Engineer: This site mixes exposed strand backbone, greasy side chains and several acidic residues. How does a nanobody cover the nonpolar parts while satisfying the polar ones? The target is a bacterial GIY-YIG domain-containing protein.

Target sequence: MGTRQYWTYILVSGSGNAMYIGVTNDLERRIWEHRNGQGSEFARKYRATRLVYAEEYDNPNDAIAREKQLKGWRRERKNELVRTINPEFRDLMPSE

Starting nanobody: EVQLVESGGGLVQAGGSLRLSCVASGITKPSFNLAWYRQPPGNERDWVATILLSNALEADSVKGRFTVSRDNAKNTLYLQMNSLEPEDTATYYCWDVHRGIWGQGTLVTVSS

Predicted structure:
């Protein structure tokens, strides 16, 4: 049996004001979808397309549980999480 | 229990090189995000480098001199430190962001 990878990830808008949290089994395709207006309605509306954080999992239930946890956090706590490993909020999957 | 163990520290002259390892042991499901921090004597811990997805991210103060890499088969994060300067003297720590766990640290001393 092949082992699949799952990702819980965080996108921000260009200004950083909008933040989107999602789960996927194909992060590159999902980011492409977000950047091409084929992601979630929220991410599309606020142009949340810069990938600033991700966690990888072997089990989709763990990734989904983490997504729910993060969505319940206040924005500053989510910012603190990102800063622990990406203090400059760099794009982890630059388009070029 | 997940455990982080750093190794590879020591005394080295300025201009020299060291390679640090951080081994994550125990069953790590879900997978982990690991980062290198360092604590200079008398100072706070500062972020040094991390690998996130396929991206190596390094603090500006070490960019070009330090290289972070990961071996997923061994659950090991590496920090290759070149062109060491006395300012790099610190205890270097591995940190698991998901679990909030620090390793014990490994001391690096760079003499002039």
């Amino acid at each position: 049996m092949g082992t699949r990878q799952y990702w819980t990830y965080i996108l921000v808008s260009g200004s950083g004001n909008a933040m989107y949290i999602g789960v996927t089994n194909d992060l590159e395709r999902r980011i492409w979808e977000h950047r091409n207006g084929q992601g979630s309605e929220f991410a599309r509306k606020y142009r949340a397309t810069r990938l600033v954080y991700a966690e990888e999992y072997d089990n989709p239930n763990d990734a989904i549980a983490r997504e729910k946890q993060l969505k319940g956090w206040r924005r500053e706590r989510k910012n603190e999480l990102v800063r622990t490993i990406n203090p400059e909020f760099r794009d982890l999957m630059p388009s070029e | 229990e997940v455990q982080l163990v750093e190794s590879g520290g020591g005394l080295v002259q300025a201009g020299g090189s060291l390679r640090l390892s951080c081994v994550a042991s125990g069953i790590t499901k879900p997978s982990f995000n690991l980062a290198w921090y360092r604590q200079p004597p008398g100072n706070e811990r500062d972020w040094v480098a991390t690998i996130l997805l396929s991206n190596a991210l390094e603090a500006d103060s070490v960019k070009g001199r330090f290289t972070v890499s990961r071996d997923n088969a061994k659950n090991t994060l590496y920090l290759q430190m070149n062109s060491l300067e006395p300012e790099d003297t610190a205890t270097y720590y591995c940190w698991d962001v998901h679990r909030g766990i620090w390793g014990q640290g490994t001391l690096v001393t760079v003499s002039s």

Analyst: Every structure and binding verdict here comes from computation, with no experiment behind it. Numbering runs sequentially along each chain, without an antibody scheme. Edits are always to the binder, and each trial is compared with the reference, the best design so far.

Engineer: Trial 1 puts isoleucine in place of Ser31 and Leu52, and proline in place of Leu53. Ser31 pairs backbones with target Glu56, Leu52 touches target Ile85 and Leu92, and Leu53 meets target Leu27, Leu51, Ala54 and Leu92.

Analyst: This is a poorer predicted binder, with no reliable pose. Proline may distort CDR2, but the edits cannot be separated.

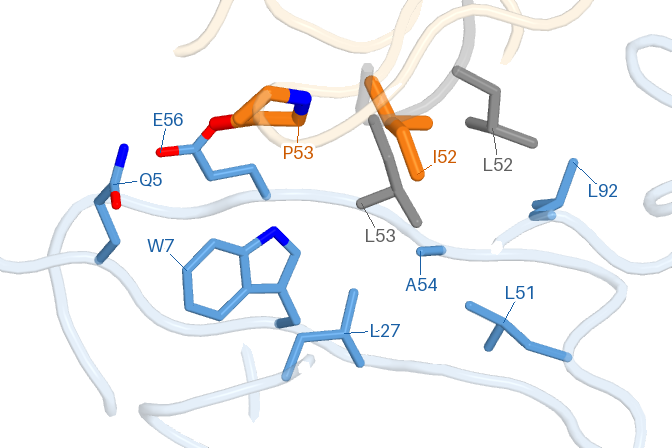
Proline in place of Leu53 and isoleucine in place of Leu52 near target Leu27 and Leu92, with old side chains gray, new ones orange and target residues blue. Here and below, any dashes link polar atoms that lie close in one sampled model; some don't hold up in repeat predictions, and the text doesn't count them.

Engineer: What about isoleucine in place of His98, which rests against target Arg66 from CDR3?

Analyst: That is predicted to be strongly beneficial and becomes the reference. Ile98 packs on target Glu55, although binder Lys29 loses its salt bridge to target Asp58. A branched hydrocarbon may fit along the glutamate's carbon stem better than histidine fits beside arginine.

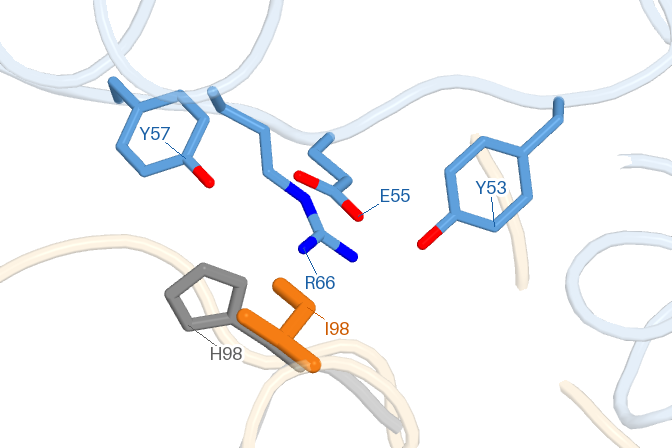
Isoleucine in place of His98, with target Glu55 and Arg66.

Engineer: Trial 3 has histidine in place of Ser31 and Ile98, and tryptophan in place of Asn55. The old residues touch target Glu56, Glu55 and Leu92 respectively.

Analyst: It is far inferior by the score and finds no dependable pose. Undoing the previous gain probably contributes, and the other rings may add crowding.

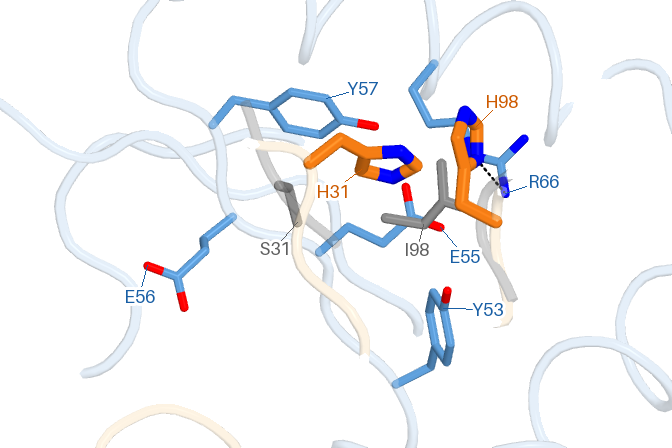
Histidine in place of Ser31 and Ile98, near target Glu55, Glu56 and Arg66.

Engineer: Now take tyrosine in place of Asn33, phenylalanine in place of Leu52 and methionine in place of Val97. All touch target Ile85, and Asn33 hydrogen-bonds to target Tyr53 and the Ala54 backbone.

Analyst: Expect a much weaker binder. Its placement is uncertain, perhaps because enlarging these neighbours together overfills the interface.

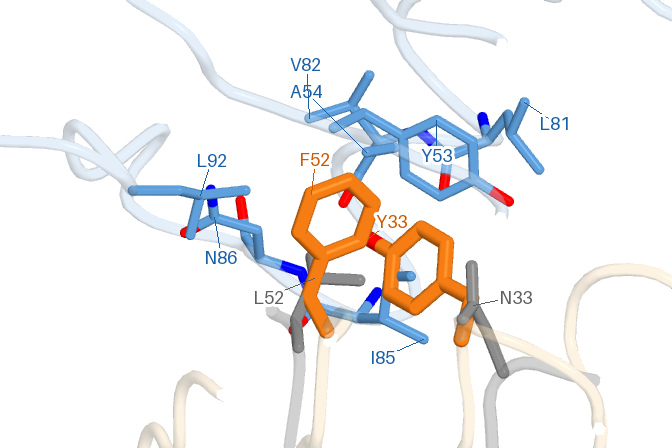
Phenylalanine in place of Leu52 and tyrosine in place of Asn33, laid onto the earlier pose near target Tyr53 and Ile85.

Engineer: Trial 5 uses tyrosine in place of Ser31, isoleucine in place of Ala35 and leucine in place of Val97. Ser31 bonds to target Glu56, while Ala35 grazes target Ile85 and Val97 packs against it.

Analyst: The set is predicted to be strongly deleterious, and no credible complex emerges. Added bulk is again a plausible cause.

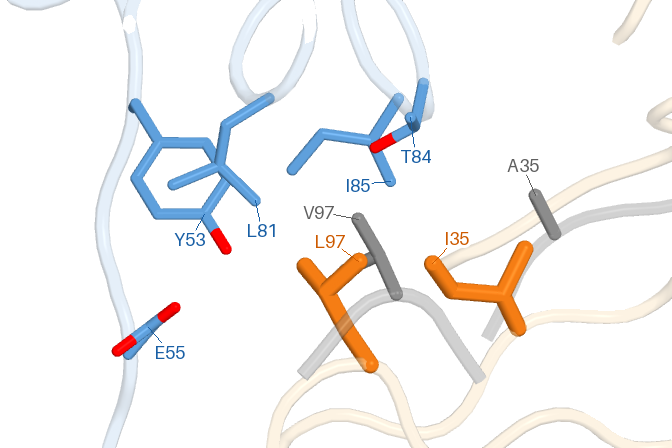
Leucine in place of Val97 and isoleucine in place of Ala35, near target Thr84 and Ile85.

Engineer: And arginine alone in place of Leu53, which sits against target Leu27, Leu51, Ala54 and Leu92?

Analyst: That gives a far poorer predicted binder without a trustworthy pose. This nonpolar patch probably cannot compensate for taking a charge out of water.

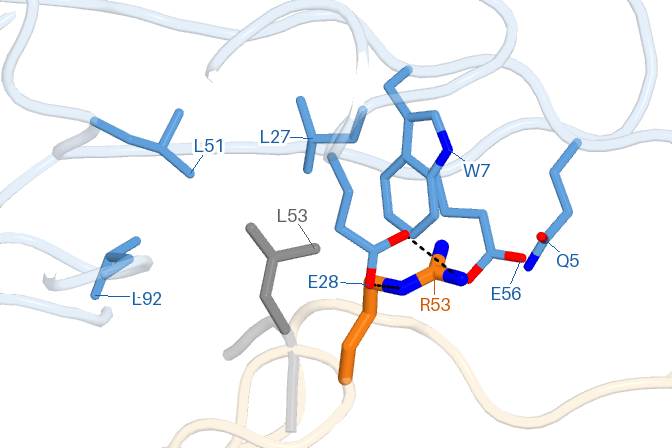
Arginine in place of Leu53, near target Leu27, Leu51 and Leu92.

Engineer: Trial 7 is tryptophan in place of Asn33, the CDR1 residue bonded to target Tyr53 and Ala54.

Analyst: By the score it is far inferior, and the docking is unresolved. The indole is much larger than the amide and presumably cannot reproduce its hydrogen bonds.

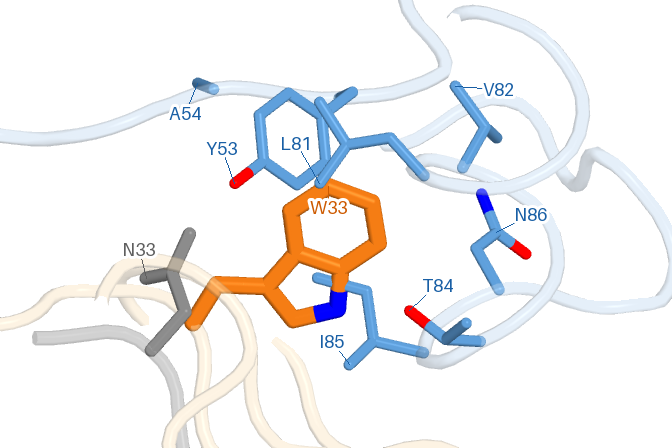
Tryptophan in place of Asn33, laid onto the earlier pose near target Tyr53, Ala54 and Ile85.

Engineer: Consider aspartate in place of that same Asn33, methionine in place of Asn55 and glycine in place of Leu57. Asn55 bonds to the target's Leu92 backbone, and Leu57 touches target Asn86.

Analyst: A much weaker binder is expected, with no settled pose. Aspartate keeps asparagine's size but loses its hydrogen-bond donor and brings charge near target Glu55. The CDR2 edits may also matter.

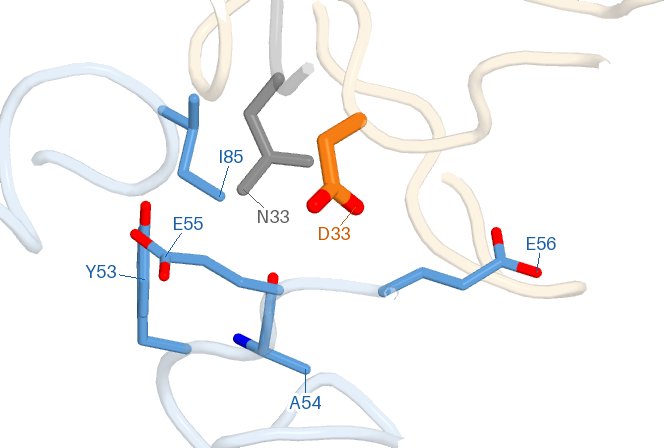
Aspartate in place of Asn33, near target Tyr53, Ala54 and Glu55.

Engineer: Trial 9 puts serine in place of Ala35, which only brushes target Ile85.

Analyst: This is predicted to be strongly deleterious. Ser35 grazes target Thr84 and Ile85. Binder Leu57 gains target Leu92, but binder Asn33 and Leu52 lose their packing on Ile85, and Leu52 also leaves target Tyr53. A hydroxyl beside that hydrocarbon may unsettle the surrounding fit.

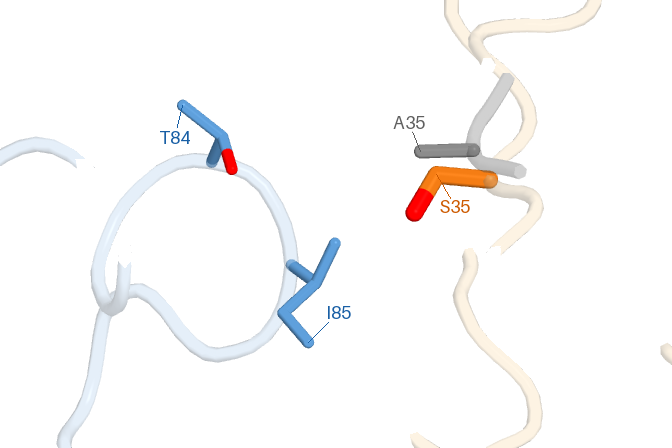
Serine in place of Ala35, with target Thr84 and Ile85.

Engineer: Next come threonine in place of Ser31, valine in place of Asn55 and glutamate in place of Gly100. Ser31 and Asn55 bond to the backbones of target Glu56 and Leu92 respectively; Gly100 has no steady partner.

Analyst: The result is a better predicted binder and the new reference. Thr31 keeps its bond, Val55 packs on Leu92 without one, and Glu100 just reaches target Arg77. Binder Leu53 loses target Leu51. Valine against leucine is a reasonable match, but no single edit can take the credit.

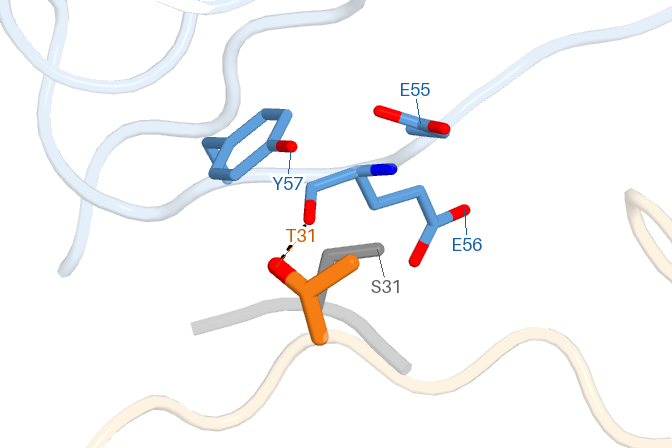
Threonine in place of Ser31, with target Glu55, Glu56 and Tyr57.

Engineer: Trial 11 has lysine in place of Pro30, isoleucine in place of Leu52 and asparagine in place of Arg99. Pro30 touches target Asp58, Leu52 touches target Tyr53, Ile85 and Leu92, and Arg99 makes no lasting contact.

Analyst: The combination is predicted to be neutral, so the reference stays. Lys30 skims target Tyr57 and Asn99 remains free. Ile52 keeps Ile85 and Leu92, suggesting that either isomer can cover them.

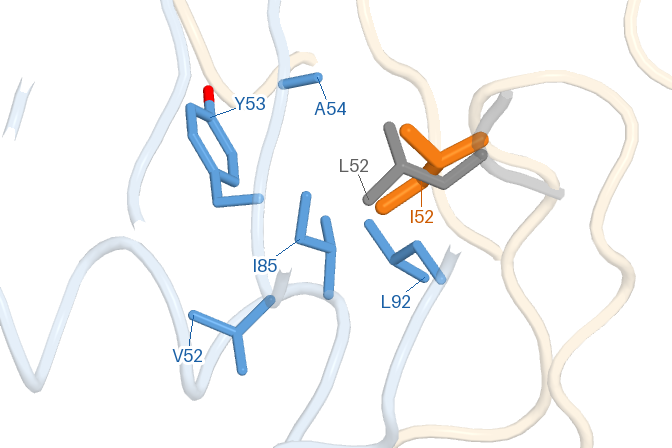
Isoleucine in place of Leu52, with target Tyr53, Ile85 and Leu92.

Engineer: Suppose lysine in place of Pro30 comes with valine in place of Leu53 and proline in place of Val97. Pro30 touches target Asp58, Leu53 touches target Leu27, Ala54 and Leu92, and Val97 touches target Tyr53, Leu81 and Ile85.

Analyst: This is superior by the score, and all three edits carry forward. Lys30 forms a salt bridge with target Glu56, Val53 meets target Trp7, Leu27 and Leu92, and Pro97 retains Ile85. Binder Trp95 gains packing and a hydrogen bond with target Thr84. Lysine made no such bridge in the previous trial, so its role probably depends on the accompanying edits.

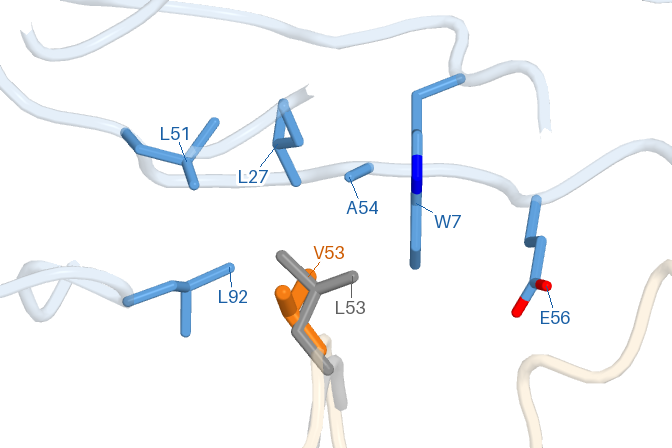
Valine in place of Leu53, with target Trp7, Leu27 and Leu92.

Engineer: Trial 13 puts isoleucine in place of Thr31, tryptophan in place of Val53 and glycine in place of Ile98. Thr31 contacts target Glu56 and Tyr57, Val53 covers target Trp7, Leu27 and Leu92, and Ile98 lies on target Glu55.

Analyst: It is expected to be a much weaker binder. Ile31 disengages and Gly98 makes only glancing contacts. Trp53 keeps Trp7 and Leu27 but trades Leu92 for target Glu28 and Met93, while binder Asn33 loses its bond to target Tyr53. The ring may displace the binder as glycine gives up useful packing.

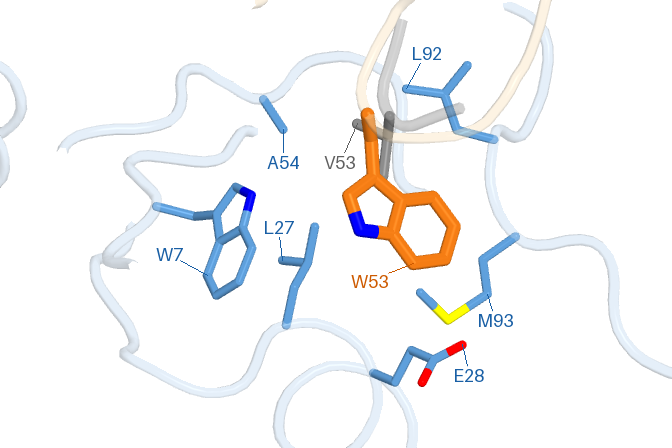
Tryptophan in place of Val53, with target Trp7, Leu27, Glu28 and Met93.

Engineer: What of isoleucine in place of Thr31, Leu34 and Leu57? Thr31 holds target Glu56 and Tyr57, Leu34 grazes target Ile85, and Leu57 touches target Asn86 and Arg90.

Analyst: That is a poorer predicted binder. Ile57 keeps both partners, but Ile31 and Ile34 have no steady contact, and binder Leu52 loses Ile85. The cost may therefore originate in CDR1.

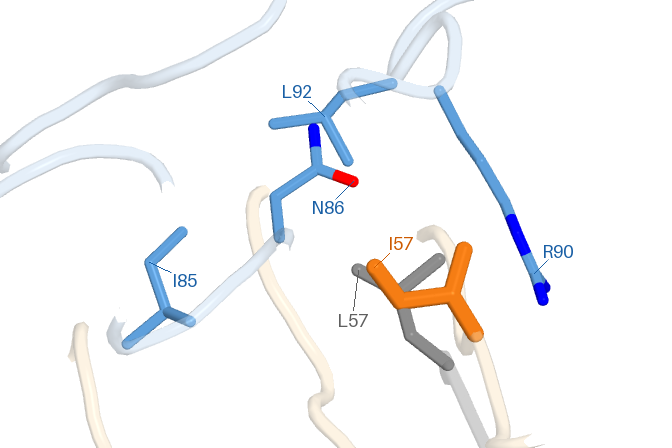
Isoleucine in place of Leu57, with target Asn86 and Arg90.

Engineer: Trial 15 uses tyrosine in place of Thr50, proline in place of Leu57 and glutamine in place of Glu100. Thr50 packs on target Ile85 and bonds to its backbone, Leu57 touches target Asn86 and Arg90, and Glu100 brushes target Arg77.

Analyst: The score rates it far inferior. Tyr50 still touches Ile85 but bonds to the target's Ala54 backbone, Pro57 shifts to target Leu92, and Gln100 is unengaged. Binder Asn33 loses target Tyr53 and bonds to the target's Glu56 backbone, suggesting that the ring pushes the interface out of alignment.

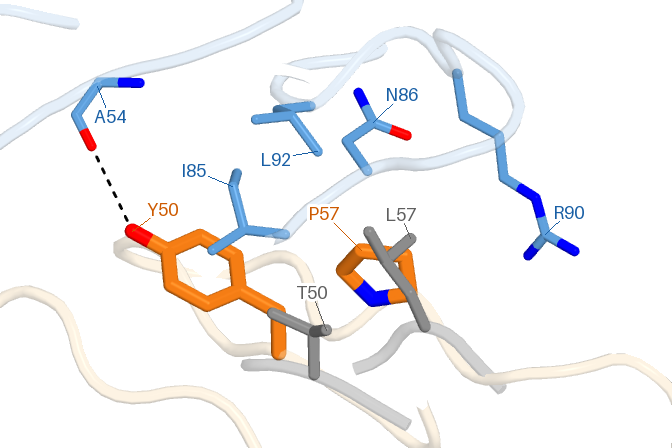
Proline in place of Leu57 and tyrosine in place of Thr50, with target Ala54, Ile85 and Leu92.

Engineer: Take aspartate in place of Asn33, leucine in place of Val53 and valine in place of Ile98. Asn33 bonds to target Tyr53 and Ala54, Val53 covers target Trp7, Leu27 and Leu92, and Ile98 meets target Glu55.

Analyst: These edits are predicted to be deleterious. Leu53 trades Trp7 for Ala54, and Val98 keeps Glu55. Asp33 merely brushes Ala54, making its missing hydrogen bonds the likeliest cause.

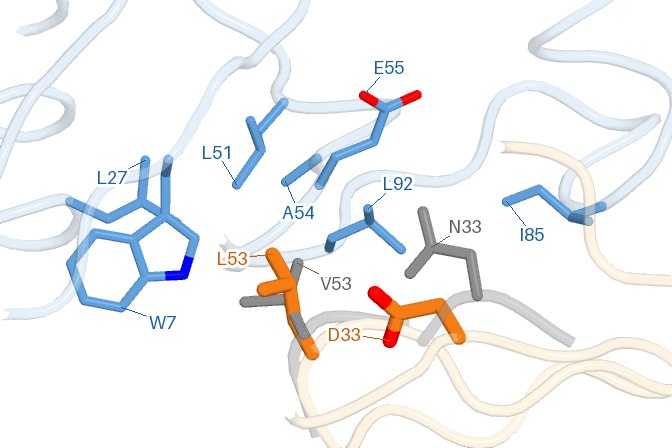
Leucine in place of Val53 and aspartate in place of Asn33, with target Trp7, Leu27 and Ala54.

Engineer: Trial 17 is tyrosine alone in place of Asn33, with its bonds to target Tyr53 and Ala54.

Analyst: The predicted binder is far poorer. Tyr33 packs along target Ala54, Glu55 and Glu56 and bonds to the Glu56 backbone, but the original bonds vanish and binder Leu52 leaves target Ile85. The amide's precise fit apparently outweighs extra surface.

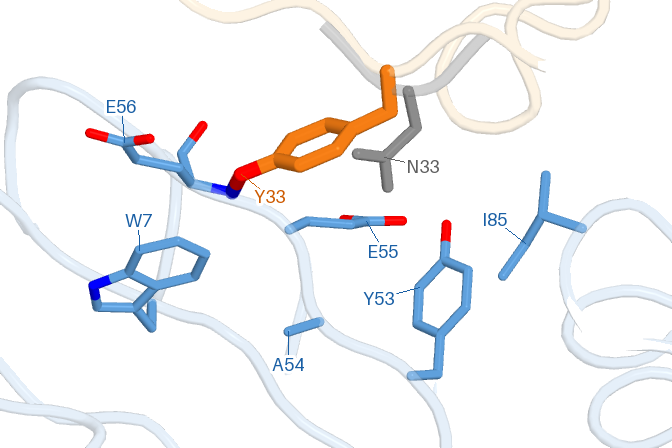
Tyrosine in place of Asn33, with target Tyr53, Ala54, Glu55 and Glu56.

Engineer: And serine in place of Thr31, which bonds to the target's Glu56 backbone and packs on target Tyr57?

Analyst: It is level by the score, so threonine stays. Ser31 keeps Tyr57 without the bond, which suggests that bond is dispensable here.

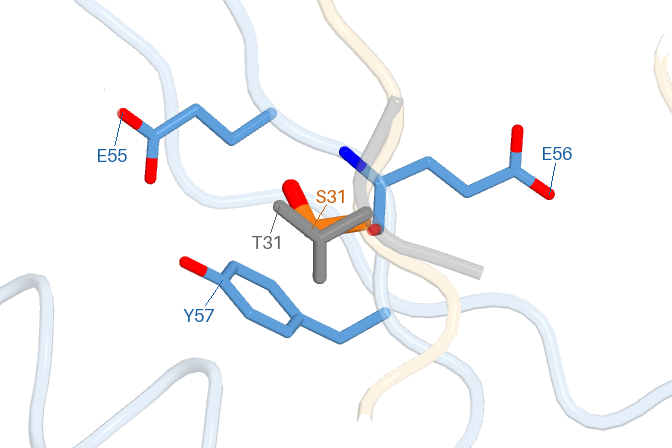
Serine in place of Thr31, with target Glu56 and Tyr57.

Engineer: Which design is best overall?

Analyst: The one from trial 12, a far better predicted binder than the start, with a confidently modelled interface. It carries Lys30, Thr31, Val53, Val55, Pro97, Ile98 and Glu100.

Final sequence: EVQLVESGGGLVQAGGSLRLSCVASGITKKTFNLAWYRQPPGNERDWVATILVSVALEADSVKGRFTVSRDNAKNTLYLQMNSLEPEDTATYYCWDPIREIWGQGTLVTVSS

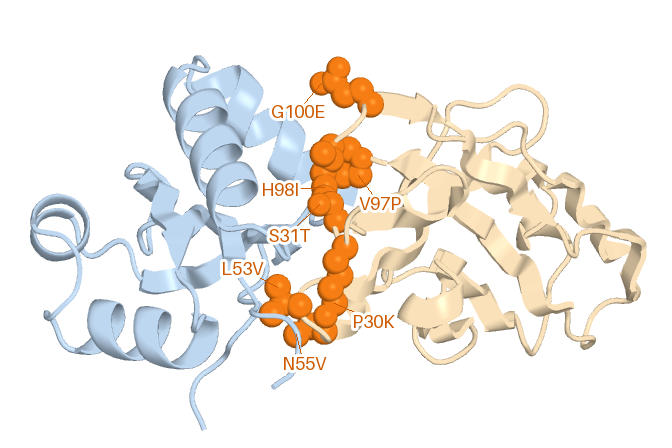
The whole final complex, with the target pale blue, the binder pale orange and side chains that differ from the start as orange spheres.

Engineer: So what does this target want?

Analyst: The predictions favor asparagine at binder position 33, bonded to target Tyr53 and Ala54, and isoleucine at 98 against target Glu55. Around target Ile85 they favor the binder's compact Ala35, Thr50 and Pro97, with leucine or isoleucine at 52. Binder positions 53 and 55 suit modest aliphatic side chains facing target Leu92, with 53 also covering Trp7 and Leu27.

At the edge, serine or threonine fits binder position 31, and binder Lys29 and Lys30 pair with target Asp62 and Glu56. Binder Tyr37 and Trp95 hydrogen-bond to target Thr84, though neither is varied.

The clearest things to avoid in the binder are aromatic rings at 33, arginine at 53 and serine at 35. Aspartate at 33, isoleucine at 31 and rings at 50 or 53 also look unfavorable, but appear only alongside other edits.